# Shaping a nanobody against a barstar-domain protein

An aspartate in a surface loop marks this site, with a phenylalanine and a helix-borne tryptophan nearby. The target is a barstar (barnase inhibitor) domain-containing protein from Bacteroidota, and the binder is a nanobody. Nothing here is measured in a lab: all structures and outcomes are computed.

Target sequence: MALILENTNQVEFHSDLNNLISPFKEKFKSLNWLVAEQDYLILDSSDSKFTNKINLDSDFFQFDGHELLDILEGHNIQFNWGIFCGMTNRLNYIREEDLPFADGNSRIWSHPDEFFYSNSEIEIICFDSSLTVLKFRDHKIEESWRRVFTDAKKLEK

Starting nanobody: QLQLVESGGGLVQPGGSLRLSCEASGFTIGDVTMYWYRQAPGKQRELVAFIVDDGFTHYADSVKGRFTISRDNAKNTVYLQMNSLRPEDTAIYYCAKAKNRHWNDDSYWGKGTPVTVSS

A model of the two together, with the target as the first chain:
Amino acid sequence: MALILENTNQVEFHSDLNNLISPFKEKFKSLNWLVAEQDYLILDSSDSKFTNKINLDSDFFQFDGHELLDILEGHNIQFNWGIFCGMTNRLNYIREEDLPFADGNSRIWSHPDEFFYSNSEIEIICFDSSLTVLKFRDHKIEESWRRVFTDAKKLEK
Amino acid sequence: QLQLVESGGGLVQPGGSLRLSCEASGFTIGDVTMYWYRQAPGKQRELVAFIVDDGFTHYADSVKGRFTISRDNAKNTVYLQMNSLRPEDTAIYYCAKAKNRHWNDDSYWGKGTPVTVSS
Repeated sequence: MALILENTNQVEFHSDLNNLISPFKEKFKSLNWLVAEQDYLILDSSDSKFTNKINLDSDFFQFDGHELLDILEGHNIQFNWGIFCGMTNRLNYIREEDLPFADGNSRIWSHPDEFFYSNSEIEIICFDSSLTVLKFRDHKIEESWRRVFTDAKKLEK
Repeated sequence: QLQLVESGGGLVQPGGSLRLSCEASGFTIGDVTMYWYRQAPGKQRELVAFIVDDGFTHYADSVKGRFTISRDNAKNTVYLQMNSLRPEDTAIYYCAKAKNRHWNDDSYWGKGTPVTVSS
């Protein structure tokens, strides 16, 4: 089920991933994450392991969950855009035309229950610093998240 | 050369109406998703509405039922009809073009048109 969080005081900004993932942090660590369409600002100071790991010209990144969580906890990152697909296994090969995207993608809104990948357990869409969409395959994890983020609504067509 | 020119902003009383226009050149608006955003001083940019090439529309909860996005492909223009305006609608309103992945085309924003709602 797809959930939308917008127009809320429950986060300082709509792409505050550290706060957004806190109710499912153990699950987050257990997944392999594809990050695509990223557009972000690092709001803390200069000497960051993040910049050493990230090729700013890359169309996407893949991280294991521990690696990604270390990056998110070690920095103050504001994602203007970003799609995070948490999967049971890393993808071995990704064609550029098959990369997930949000900007100009009507299917997010017309087919809100659809995941980008069939093996995604959790997907997060940071939409231009304006809203966040989260999708959970596991209903128990979704309910745990909704109990914390009570302003979230079901994304309906 | 791409260009988006917003117009129709101004000063209006609460409960009033305005119609914003966004005239595009250098591309065909019917082929891409078009957005309206707004940003008030000291606040983050807010998605207001968008219209997709197939005619699907989306509205932020804060404006649903009051605002209507539409387009006129013959004039290459996107509109935002704003009714029942409230002081919290005060912002600079921006028209934006989404990326077109099939044409490897970048996003683009207009310069904005200011809207002030006050008594």

Residues are numbered sequentially along each chain, not by an antibody scheme. Each variant is compared with the parent sequence, the best design up to that point.

## Across the CDR loops

What happens when the binder takes Thr33Gln in CDR1 and Phe50Tyr in CDR2?

Prediction: The pair is strongly disfavored by the calculation. In the parent sequence, Thr33 grazes target Gly104 and Phe50 rests against target Trp109. The variant cannot be placed reliably. Added bulk and polarity may disturb the fit, but neither edit can be blamed alone.

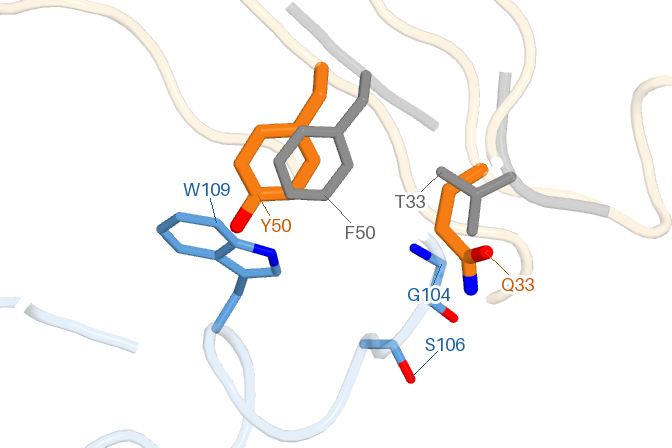
Thr33Gln and Phe50Tyr, with old side chains gray, new ones orange, and target Gly104, Ser106 and Trp109 blue. Only one of the repeated predictions is pictured each time, with dashes for its possible hydrogen bonds; the discussion ignores those that don't recur across predictions.

How does Lys99Pro in the binder's CDR3 fare?

Prediction: It is predicted to bind far worse. Lys99 only brushes target Asp103, yet with proline no dependable complex emerges. Proline restricts the backbone and lacks an amide hydrogen, so the damage may lie in the main chain.

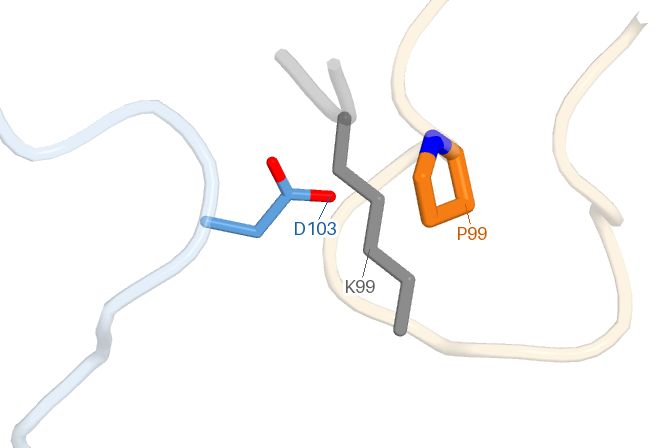
Lys99Pro with target Asp103.

What does Phe56Val do in the binder's CDR2?

Prediction: Predicted binding is essentially unchanged, and the edit is not kept. Valine retains the ring's contacts with target Trp109 and Ser110 and adds target Lys157. The nanobody shifts: among other changes, its Asp53 gains a hydrogen bond to target Ser106, while its Arg101 loses a salt bridge to target Glu37. Gains and losses may cancel.

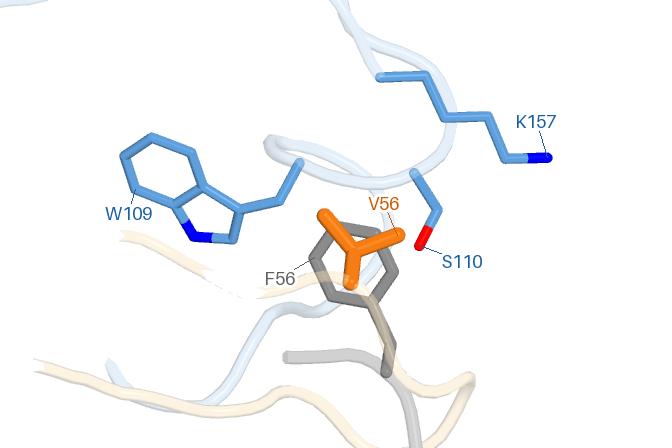
Phe56Val with target Trp109, Ser110 and Lys157.

## CDR3 and the aspartate loop

What follows from Ser107Tyr in the binder's CDR3?

Prediction: The variant is far inferior by the score. Serine lightly touches target Asp103, whereas tyrosine leaves the binding arrangement uncertain. There may be too little room for a ring.

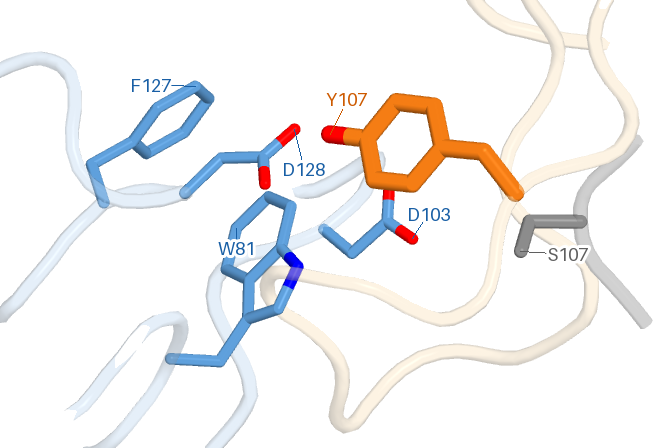
Ser107Tyr overlaid on the parent pose, with target Trp81, Asp103, Phe127 and Asp128.

And Ser107Trp at the same binder position?

Prediction: Predicted binding is again greatly reduced. The light contact with target Asp103 gives way to a complex too uncertain to interpret. Both aromatic results suggest that this position needs a small side chain.

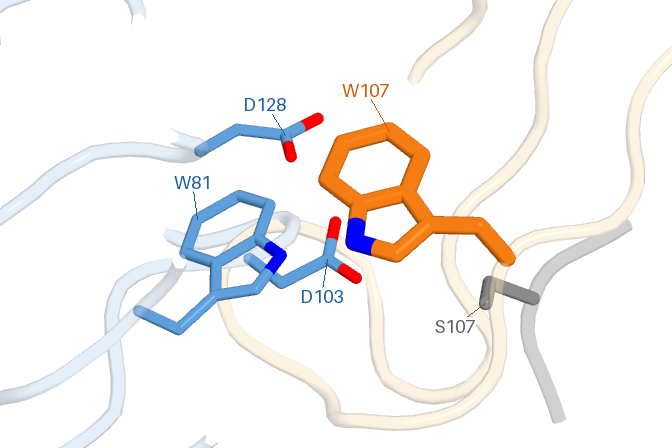
Ser107Trp overlaid on the parent pose, with target Trp81, Asp103 and Asp128.

What is the effect of Ala98Ser in the binder's CDR3?

Prediction: The calculation favors it, and Ser98 joins the parent sequence. Both residues lie against target Asp103, and elsewhere binder Gln44 loses contact with target Phe13. A small hydroxyl may suit the acidic neighbor, though the contacts do not explain the gain.

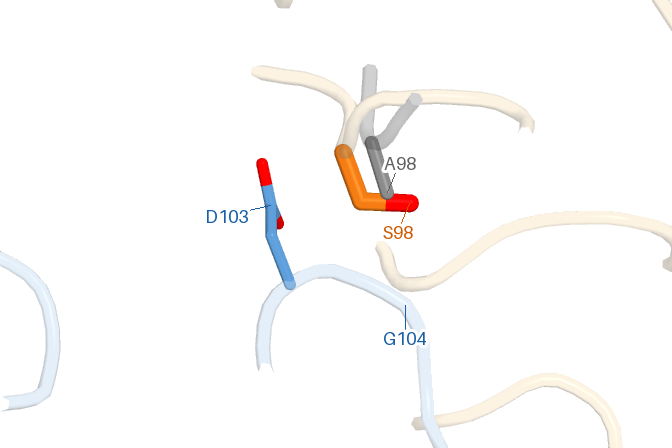
Ala98Ser with target Asp103 and Gly104.

## CDR2 and its neighboring loops

How do the binder edits Thr33Tyr in CDR1 and His58Gly in CDR2 fare together?

Prediction: This variant is predicted to bind much worse. Thr33 had skimmed target Gly104 and His58 had hydrogen-bonded to target Glu6, but no trustworthy placement remains. Crowding by tyrosine, loss of the histidine bond, or both could be responsible.

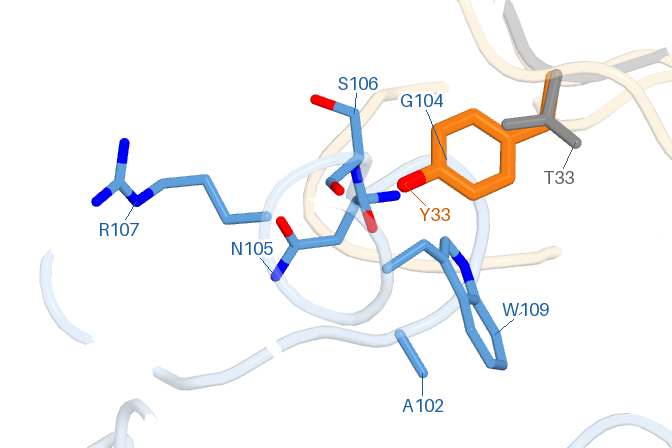
Thr33Tyr overlaid on the parent pose, with target residues including Gly104, Ser106 and Trp109.

What about Val52Met with Phe56Glu, both in the binder's CDR2?

Prediction: Predicted binding is reduced. Methionine keeps valine's contact with target Ser106 and also reaches target Trp109, while glutamate gives up the ring's packing on that tryptophan and finds no stable partner. Since valine is tolerated at binder position 56, lost hydrophobic contact is a plausible cause, though neither edit is isolated.

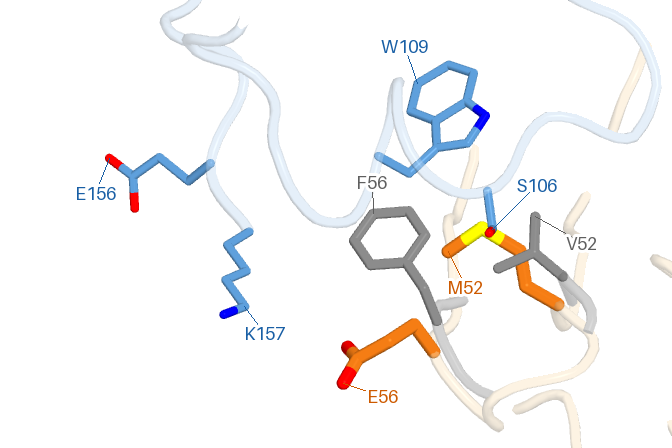
Val52Met and Phe56Glu with target Ser106, Trp109, Glu156 and Lys157.

What if the binder carries Phe56Lys in CDR2 and Ser98Lys in CDR3?

Prediction: The calculation heavily disfavors the pair. Phe56 had leaned on target Trp109 and Ser98 on target Asp103, and the variant has no reliable docking position. Although lysine could complement the aspartate's charge, a long charged chain may fit poorly in either place.

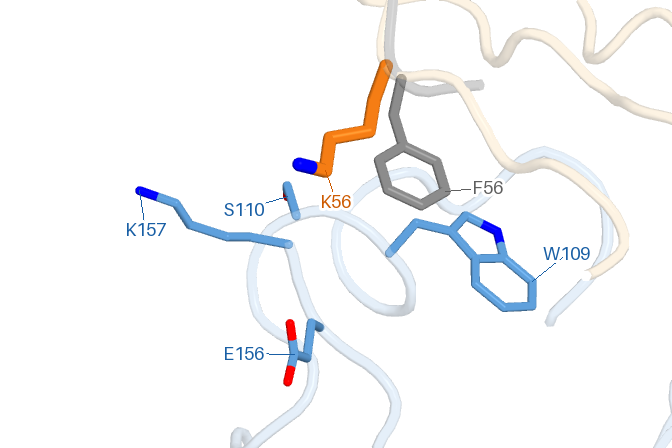
Phe56Lys with target Trp109, Ser110, Glu156 and Lys157.

How does the binder respond to Asp106Glu in CDR3?

Prediction: The variant is about level by the score, so Asp106 stays. Neither acid holds a steady contact with the target. New contacts elsewhere, including a hydrogen bond from binder Asp61 to target Asn7, bring no clear benefit.

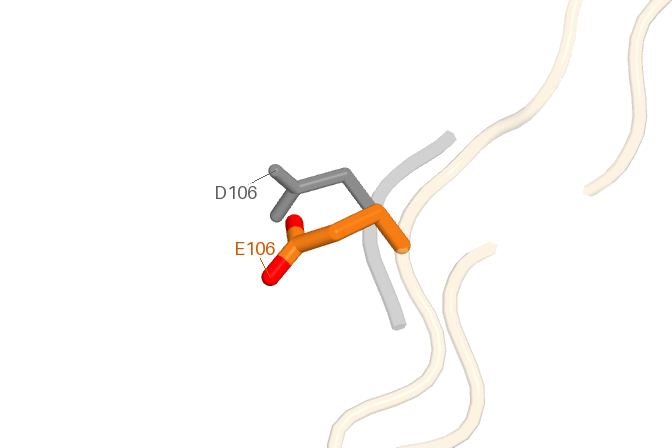
Asp106Glu, with no target residue close enough to draw.

What comes of Val52Thr in the binder's CDR2?

Prediction: It is predicted to bind better, and Thr52 is carried forward. Both side chains sit against target Ser106, so the contacts alone give no reason. Threonine keeps valine's branched shape while introducing a hydroxyl, which may better match that polar neighbor.

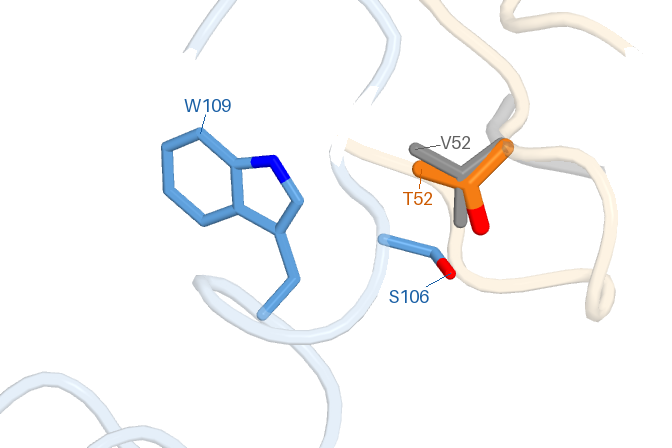
Val52Thr with target Ser106 and Trp109.

## The CDR1 and CDR3 face

What do the binder edits Tyr35Phe in CDR1 and Ser98Gly in CDR3 do together?

Prediction: The result is far inferior by the score. Tyr35 had hydrogen-bonded to target Asp103 and packed against target Phe127. Phenylalanine lacks the hydroxyl for that bond and lies against target Trp81, Phe127 and Asp128. Glycine loses serine's contact with target Asp103 and only grazes target Trp81 and Asp128. The nanobody shifts, and its Thr52 leaves target Ser106. Releasing the aspartate probably matters, but the edits' shares are unknown.

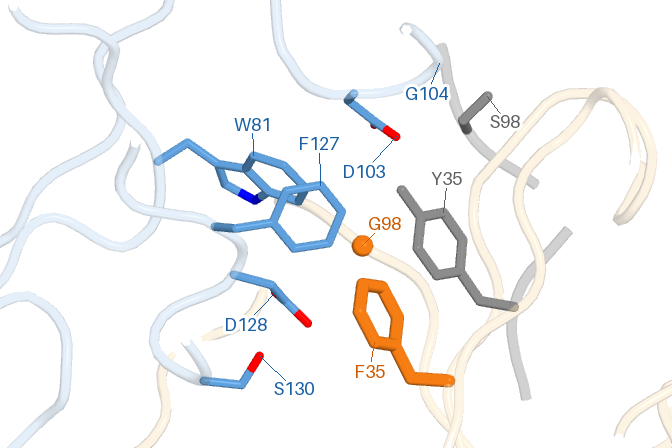
Tyr35Phe and Ser98Gly with target residues including Trp81, Asp103, Phe127 and Asp128.

Where does His102Arg in CDR3 leave the binder?

Prediction: Predicted binding stays about the same, and His102 remains. Neither residue engages the target consistently, so the added charge apparently finds no partner.

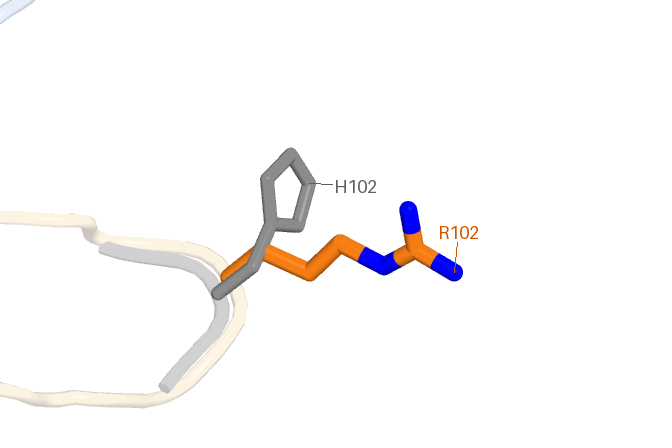
His102Arg, with no target residue near enough to show.

What happens with Val32Leu in the binder's CDR1 and Lys99Arg in its CDR3?

Prediction: The variant is superior by the score, and both edits enter the parent sequence. Binder position 32 has no lasting target contact before or after. Arg99 keeps lysine's backbone hydrogen bond to target Asp103 and adds a salt bridge to it. Binder Asn100 gains a backbone-to-backbone hydrogen bond with that aspartate and touches target Gly104, while binder Trp103 meets target Glu37. Arginine's flat guanidinium group pairs well with carboxylates and may explain the gain, although leucine could contribute indirectly.

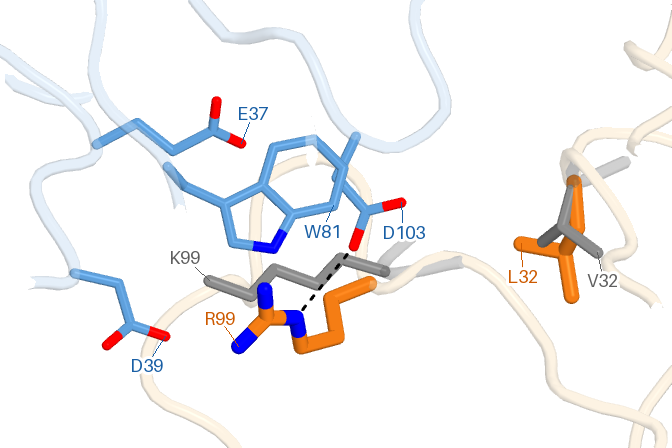
Lys99Arg and Val32Leu with target Glu37, Asp39, Trp81 and Asp103.

How does Tyr35Asn in the binder's CDR1 fare?

Prediction: Predicted binding is sharply reduced. Tyrosine had bonded to target Asp103 while resting on target Phe127, and with asparagine no convincing complex is found. Asparagine can form hydrogen bonds, but probably lacks the reach and ring surface to do both jobs.

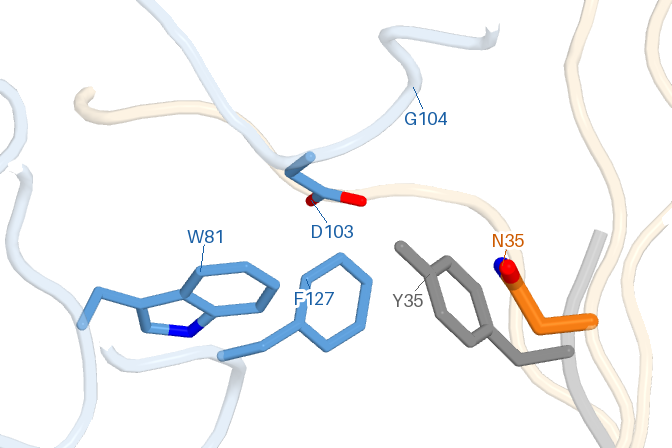
Tyr35Asn with target Trp81, Asp103, Gly104 and Phe127.

## The whole interface

The best design carries Val32Leu, Val52Thr, Ala98Ser and Lys99Arg. It is predicted to bind far better than the starting nanobody, with a confidently modelled interface.

Final nanobody: QLQLVESGGGLVQPGGSLRLSCEASGFTIGDLTMYWYRQAPGKQRELVAFITDDGFTHYADSVKGRFTISRDNAKNTVYLQMNSLRPEDTAIYYCAKSRNRHWNDDSYWGKGTPVTVSS

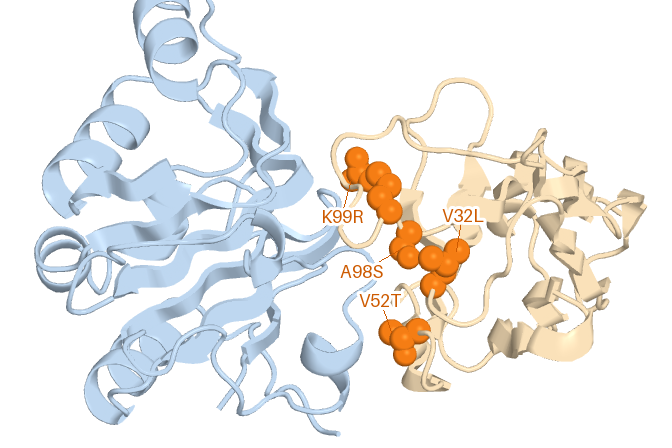
The final complex, with the target pale blue, the binder pale orange and side chains that differ from the start as orange spheres.

The predictions favor a binder that surrounds target Asp103, using tyrosine at position 35 for a hydrogen bond, a small serine at 98, arginine at 99 for a salt bridge, and backbone bonds from 99 and 100. Against target Ser106 and Trp109, they favor a compact, polar threonine at binder position 52, accompanied by Phe50 and a hydrophobic residue at 56. Binder Tyr37 and His58 add hydrogen bonds to target Asp128 and Glu6, respectively, though their individual worth is untested.

In the binder, the predictions argue against proline at 99, large aromatics at 107 and asparagine at 35. Larger residues at 33, charges at 56, phenylalanine at 35, and lysine or glycine at 98 are also suspect, but appear only in paired edits. The conservative swaps at binder positions 102 and 106, which lack steady target contacts, offer no predicted gain.